# Fitting a helical minibinder to a PRC-barrel protein

How does a small protein cover greasy side chains while also satisfying the charges and exposed backbone beside them? That is the problem at this site on a PRC-barrel domain-containing protein from Clostridiaceae, where a largely hydrophobic helix lies next to strands and polar loops. Our binder has 64 residues, forming two helices joined by a short loop.

The target: MITIQQLLLKISVVYLMIKIGKDIVGLPIICLEKENENIEIKDIICCKKSFRVIAFLVDEGGYFHQPKIIYFKNIKSIGEDAVVIQKQECIKSTKEYIGKFYLRKKLLGLKVITDTGDYVGNVQDILIEILTGKLLGLILTEGLFDDLVEGRPILPLQDSLYINKNSIIIPKSLNTSTLYNTGGLKKLLPLE

The starting binder: SRKEELERQIQENIDIYAKAFDRIIELIFQGKDDSRPEIIENLSKASGAVLEIMKLKRELAKEN

Here is the predicted structure of the unmutated complex.
């Protein structure tokens, strides 16, 4: 028999380990050794084969300067309110990631269809296990009505994604699970 | 009684929820590359149990 206190502890542990991409993008960067500029997570960069986060984009760059990233291995923690790094040198100027990786921003909105042409949903976000950076799956939406009534499909990531223009193609045999709308992971435990 | 049945169903769903989270934690620390579908399945189970608990608690509140 589990008390409400034990249940809250379990929720807290899982919430620390699993996050939705939208809860990471926009988080400020805190550097432990030096007060840094106001920088924040702009995008999430994932390996196409392993489906793991390899870096966070913190500056998209422009005509006059290169993009800046922080490699996932150099992240001290990803909290609810901030991302923590040890030192300023963890922020790297580079454009080497361009074209080689999945970016969360480029995945959002893609149409998911089966190899028999059946519509499954559009990518609403990504689900990440943040201890190792494992990209768990894609949270899909079929539209506002379906999300409110039936919850959202989640597509687990097991193989490389096949992307054809603006679509992700999956085998018809691939099973999705349903994430019921409880107001996010924090609200998986009802109060009282 | 109806009240006792609702309370039993609530506890049943609390146990489902707790078991699902225990499994998620176990899978994360095992670190297997093929754990993604089972982690997601257990998140689905947990979210479903929460909704059922909310429904049952509303029904229990009607038993005055």
């Amino acid at each position: 028999m589990i008390t409400i206190q034990q249940l809250l502890l379990k929720i807290s542990v899982v919430y620390l380990m699993i996050k939705i991409g939208k809860d990471i993008v926009g988080l400020p960067i805190i550097c432990l050794e030096k007060e840094n500029e106001n920088i924040e997570i702009k995008d999430i960069i994932c390996c196409k084969k392993s489906f793991r986060v390899i870096a966070f984009l913190v500056d998209e760059g422009g005509y006059f300067h290169q993009p800046k990233i922080i490699y996932f291995k150099n992240i001290k923690s990803i909290g609810e309110d901030a991302v923590v790094i040890q030192k300023q040198e963890c922020i790297k100027s580079t454009k080497e990631y361009i074209g080689k990786f999945y970016l969360r921003k480029k995945l959002l909105g893609l149409k998911v269809i089966t190899d028999t042409g059946d519509y499954v949903g559009n990518v609403q976000d990504i689900l990440i296990e943040i201890l190792t950076g494992k990209l768990l799956g894609l949270i899909l939406t079929e539209g506002l009505f379906d999300d409110l009534v039936e919850g959202r499909p989640i597509l687990p990531l097991q193989d490389s994604l096949y992307i054809n223009k603006n679509s992700i193609i999956i085998p018809k045999s691939l099973n999705t699970s349903t994430l019921y709308n409880t107001g996010g992971l924090k609200k998986l435990l009802p109060l009282e | 009684s109806r009240k006792e049945e609702l309370e039993r169903q609530i506890q049943e769903n609390i146990d489902i929820y707790a078991k699902a989270f225990d499994r998620i934690i176990e899978l994360i620390f095992q670190g297997k590359d093929d754990s993604r579908p089972e982690i997601i399945e257990n998140l689905s189970k947990a979210s479903g149990a929460v909704l059922e608990i909310m429904k049952l608690k509303r029904e229990l509140a009607k038993e005055n």

Every structure and every verdict on binding here is a computer prediction, with nothing measured. Each step makes one or more swaps in the baseline, the best design so far.

## The faces of the two helices

Should I28N/F29Y/D33E go into affinity maturation? No; it is predicted to undermine binding badly. In the baseline, binder Ile28 and Phe29 end the first helix against target Met17 and its neighbours, while loop residue Asp33 pairs with target Arg52. The variant has no reliable pose. Adding polarity to a greasy patch is a plausible cause, but the swaps cannot be judged separately.

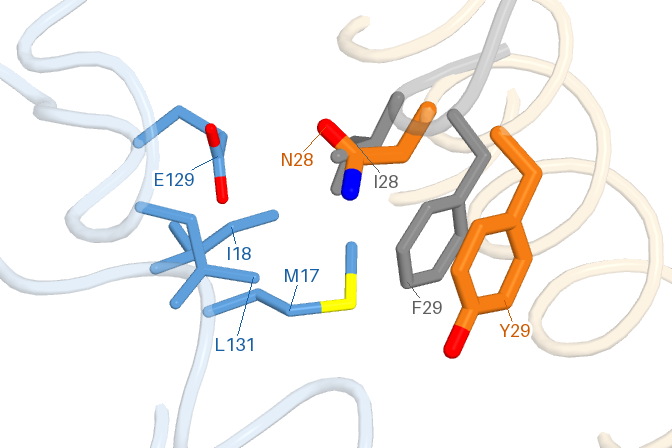
I28N and F29Y near target Met17, Ile18, Glu129 and Leu131, with old side chains gray, new ones orange and target residues blue. Here and below, any dashes link polar atoms that lie close in one sampled model; the text goes by what most predictions agree on, which may be fewer bonds.

In which direction does F21Y/P37A/S44D push binding? Sharply downward, the prediction says. Binder Phe21 normally nestles among target Lys10, Ile11, Val14 and Leu188. On the binder's second helix, Pro37 meets target Pro156, and Ser44 hydrogen-bonds to the backbone of target Thr178. No convincing complex emerges, perhaps because a new hydroxyl or carboxylate would be buried without a partner.

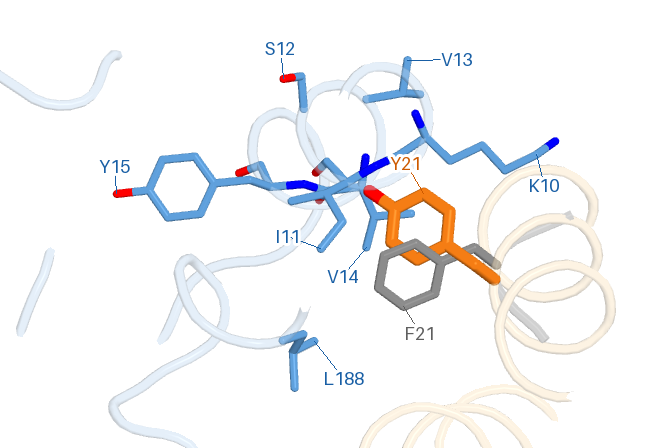
F21Y laid onto the earlier pose, near target Lys10, Ile11, Val14 and Leu188.

Is binding impaired by K57M? Yes, severely in the prediction. Binder Lys57, late in the second helix, has no steady partner on the target, yet with methionine there the binder finds no dependable placement. The contacts do not explain this.

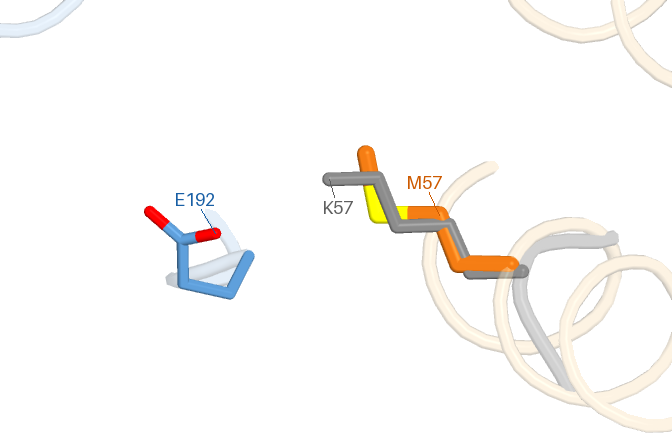
K57M laid onto the earlier pose, near target Glu192.

Does P37Y/I39K/L51I deserve a place in the next round? No; it is expected to weaken binding. Along the binder's second helix, Tyr37 keeps target Pro156 but loses Gln158, and Ile51 trades target Tyr180 for Thr182. Binder Lys39 still touches target Leu136 and gains a salt bridge to Glu129, but also brings its charge close to Lys134. That target lysine loses its hydrogen bonds with binder Lys32 and Ser35, so the new ion pair may cost more than it earns.

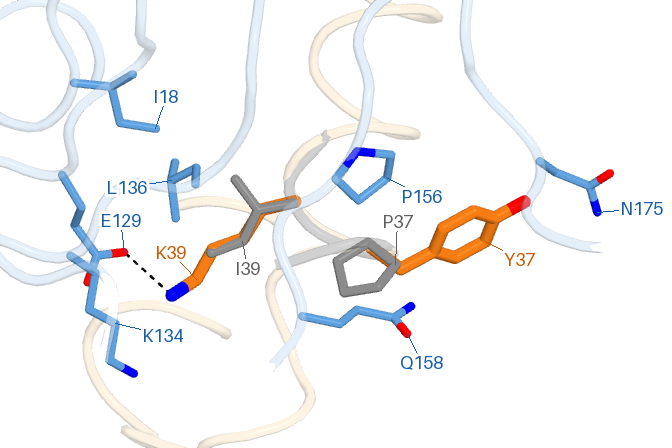
I39K and P37Y near target Glu129, Lys134, Leu136 and Pro156.

Which way does L51A move binding? Steeply down, by prediction. Binder Leu51 rests against target Tyr180, whereas alanine makes no lasting contact and the binder adopts a different pose. The leucine probably helps hold the second helix in position.

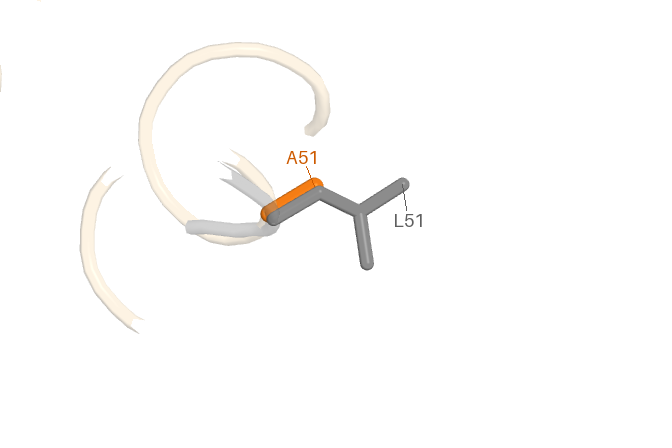
L51A, with the old binder laid onto the new pose and no target residue close enough to draw.

## The loop and its flanks

Is binding impaired by G31D? Not at all; it is predicted to be enhanced. Gly31, in the binder's loop, only grazes target Lys134. Aspartate forms salt bridges with both Lys134 and Arg52 of the target and touches its Thr132. Binder Arg36 now lies close to the like charge of target Arg52, but an acid beside this basic patch apparently more than compensates. G31D joins the baseline.

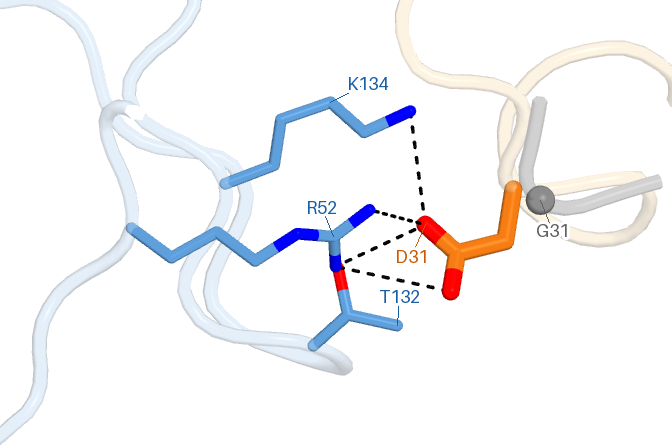
G31D with target Arg52, Thr132 and Lys134.

Should I14V/F29Y/R36T be carried forward? No; predicted binding falls. Binder Arg36, near the start of the second helix, hydrogen-bonds to the backbone of target Ser50, Phe51 and Leu135. Threonine loses those bonds and makes one to target Lys134 instead. On the binder's first helix, Val14 meets target Ile2 and Leu7 rather than Leu191, and Tyr29 keeps target Leu131 but loses Met17. The missing backbone bonds are a likely contributor, though not an isolated one.

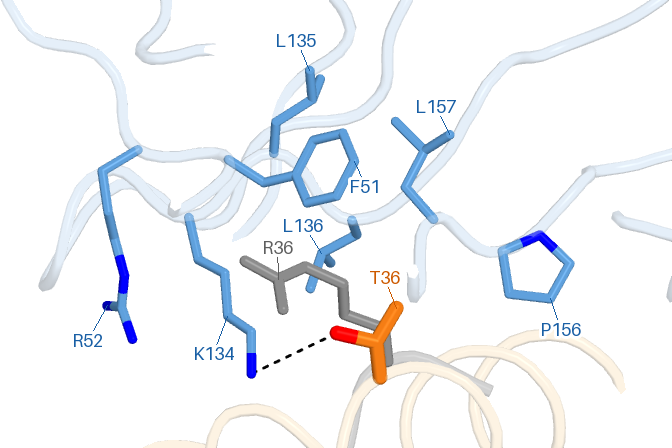
R36T near target Phe51, Arg52, Lys134, Leu135 and Leu136.

Where does Q11Y/S35Q/S44D send binding? Far downward in the prediction. In the baseline, binder Gln11 touches target Met1, while binder Ser35 and Ser44 hydrogen-bond to target Lys134 and the Thr178 backbone, respectively. The variant yields no trustworthy pose. Both designs containing S44D have now lost their footing, which casts suspicion on that aspartate without proving the case.

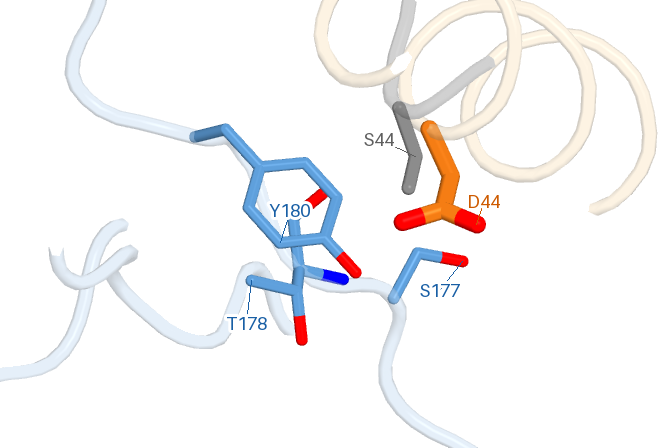
S44D laid onto the earlier pose, near target Ser177, Thr178 and Tyr180.

Does I28F harm binding? Yes, it is modelled as weaker. Like isoleucine, Phe28 of the binder meets target Met17, Ile18 and Glu129, but it exchanges Leu131 for Leu136. Its neighbour Phe29 loses target Met17 and Leu131, and binder Ile24 loses target Val14. The larger ring seems to disturb the fit around it.

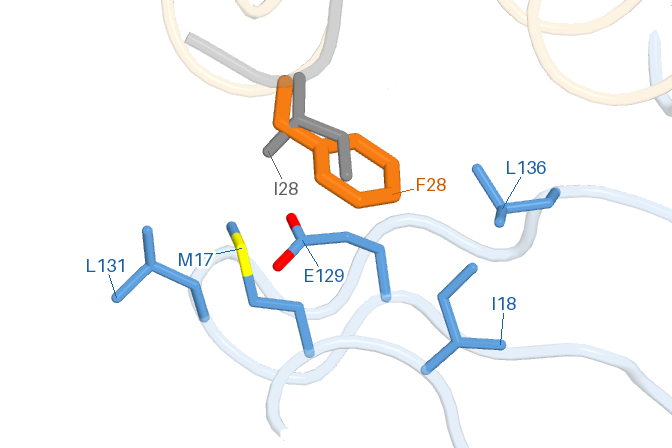
I28F among target Met17, Ile18, Glu129, Leu131 and Leu136.

## Along the target's strands

Should L51F go into affinity maturation? No; it is predicted to undermine binding. Binder Phe51 keeps the contact with target Tyr180 and adds one with Glu150, so the contacts alone do not explain the decline. Since alanine also fares poorly, this position may need something close to leucine's size and shape.

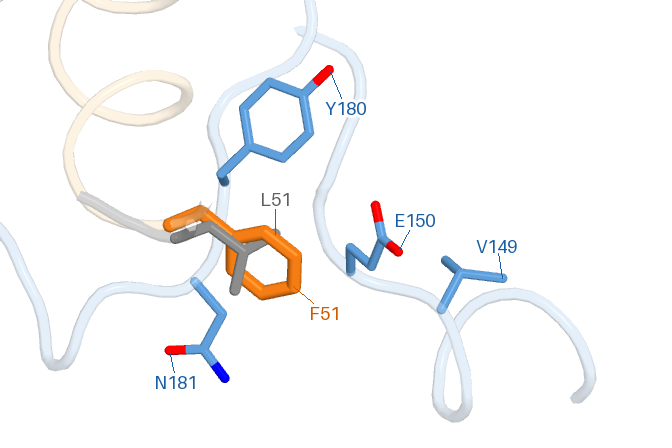
L51F near target Glu150 and Tyr180.

In which direction does R36F push binding? Strongly downward, as computed. Binder Arg36 lays its long chain along target Lys134, Leu136 and Leu157 and donates hydrogen bonds to the target's backbone. A phenyl ring cannot donate such bonds, which may be why no credible pose remains.

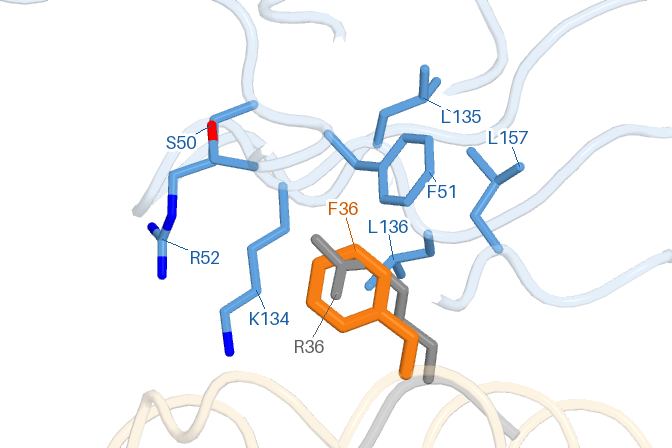
R36F near target Ser50, Phe51, Arg52 and Leu135.

Is binding impaired by I28T/R36K/K57V? Yes, the predicted loss is large. Binder Lys36 keeps the positive charge and bonds to the backbone of target Leu135 and Leu157, but loses Ser50 and Phe51. Binder Thr28 gives up target Ile18 and Leu131, and binder Val57 lacks the bond that Lys57 makes, in this baseline, to the backbone of target Pro190. Any of these losses could matter.

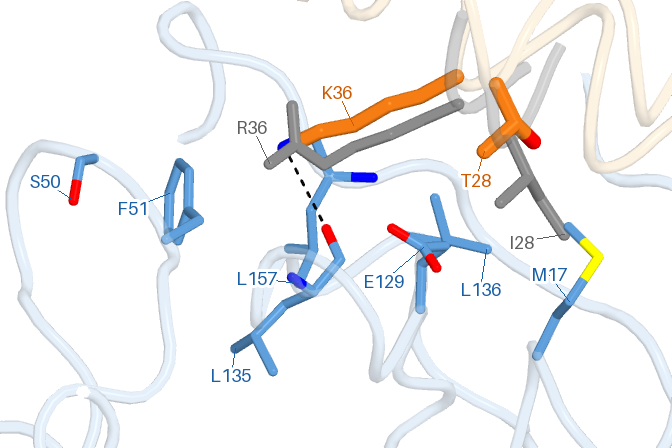
R36K and I28T near target Met17, Ser50, Phe51, Glu129 and Leu135.

## The length of the hairpin

Does Y17A/E41Y/M54Q belong in the next round? Yes; it is predicted to boost binding. On the binder's first helix, Ala17 keeps target Leu7 and gives up Ile11. Binder Ile14 gains target Ile2 and Ile4, and binder Gln11 bonds to the Ile2 backbone, perhaps because the smaller residue lets the helix settle. On the binder's second helix, Gln54 bonds to the backbone of target Thr182, where methionine had no steady contact, while Tyr41 merely skims target Ser177, as glutamate did. The credit cannot be divided, and all three swaps enter the baseline.

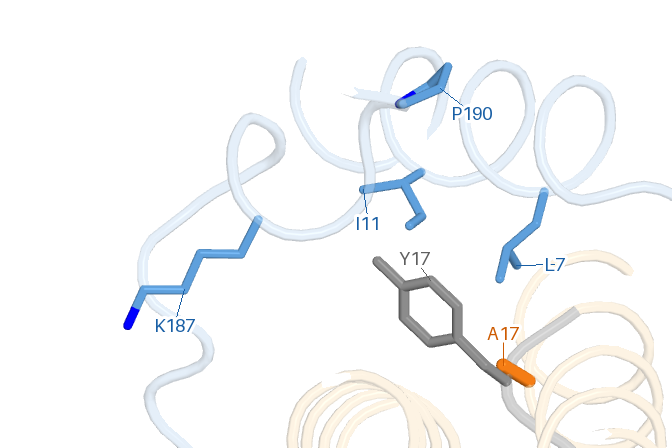
Y17A near target Leu7, Ile11, Lys187 and Pro190.

Which way does I14V/I25V/P37N move binding? Nowhere much; the prediction stays about level. Binder Val14 loses target Ile4, Val25 only brushes target Val13, Val14 and Met17, and Asn37 keeps target Pro156 without Gln158. These positions seem to tolerate looser contact, and the baseline stays.

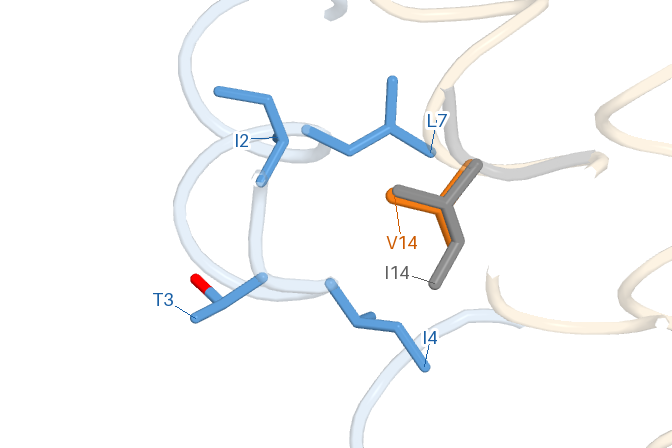
I14V near target Ile2, Ile4 and Leu7.

Does binding suffer with I14F/I40F/S44H? Yes, it is predicted to drop steeply. Binder Phe40 retains the isoleucine's target partners, Leu136, Ile154 and Pro156, and adds Leu127, Gly137 and Tyr180. But binder His44 loses the bond to the target's Thr178 backbone, binder Phe14 loses target Ile2, and binder Ser35 lets go of target Lys134. Together, the bulkier side chains may prop the surfaces apart.

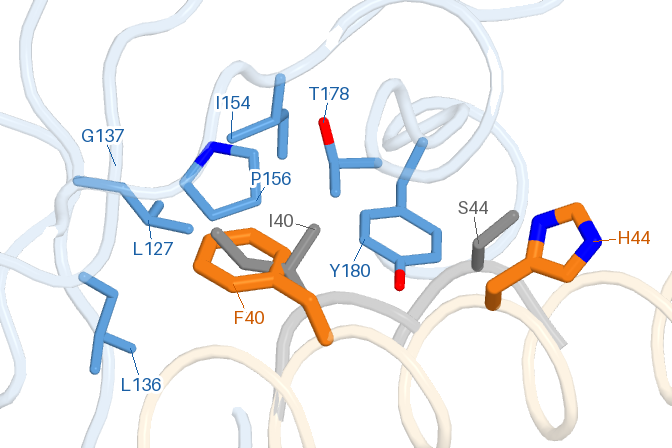
I40F and S44H near target Leu136, Ile154, Pro156, Thr178 and Tyr180.

Should P37E go into affinity maturation? It is optional; predicted binding is about unchanged. Binder Glu37 still touches target Pro156, and losing Gln158 seems to cost little. Proline appears dispensable here, but with no gain the baseline is kept.

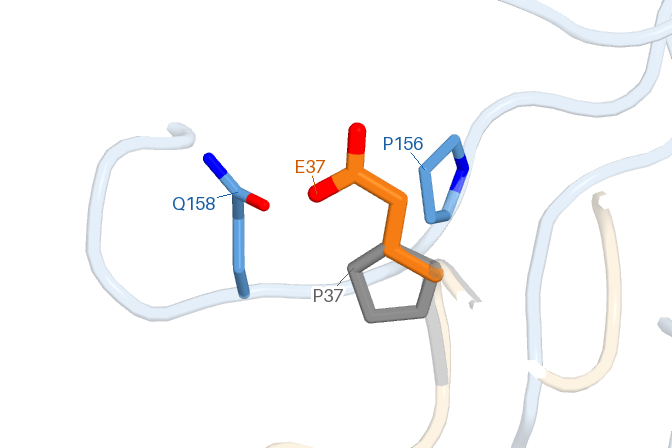
P37E near target Pro156 and Gln158.

## What this target wants

The best design overall carries Y17A/G31D/E41Y/M54Q, and it is predicted to bind far better than the start, with a confidently modelled interface.

Its sequence: SRKEELERQIQENIDIAAKAFDRIIELIFQDKDDSRPEIIYNLSKASGAVLEIQKLKRELAKEN

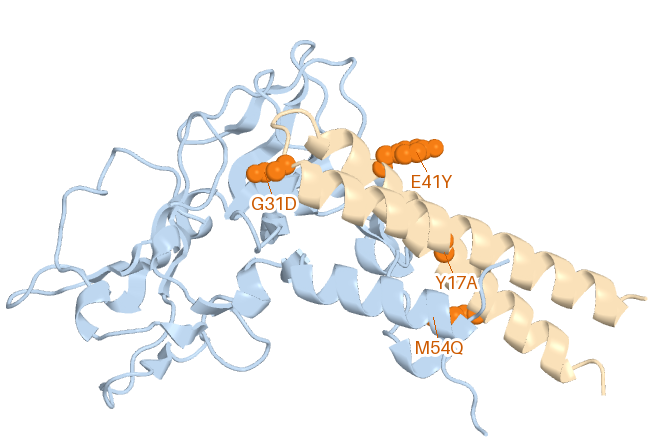
The final complex, target pale blue and binder pale orange, with side chains that differ from the start as orange spheres.

The predictions favor a hydrophobic first helix, with binder Phe21, Ile24, Ile28 and Phe29 covering the target from Leu7 to Ile18, and isoleucine preferred to phenylalanine at 28. In the binder's loop, they favor an aspartate at 31, joining Asp33 opposite the target's basic Arg52 and Lys134.

On the second helix, they favor Arg36 for reaching the target's backbone and Leu51 against target Tyr180. They also support retaining Lys57, for unclear reasons. Binder Ile40, Ser44, Ala17 and Gln54 belong to the preferred design, though these positions were only varied alongside others. Position 37 accepts polar replacements.

What should we avoid? The predictions discourage replacing Arg36, resizing Leu51 and crowding snug positions with aromatic rings. More tentatively, they warn against an acid at 44, polar residues at 28, and extra positive charge beside target Lys134.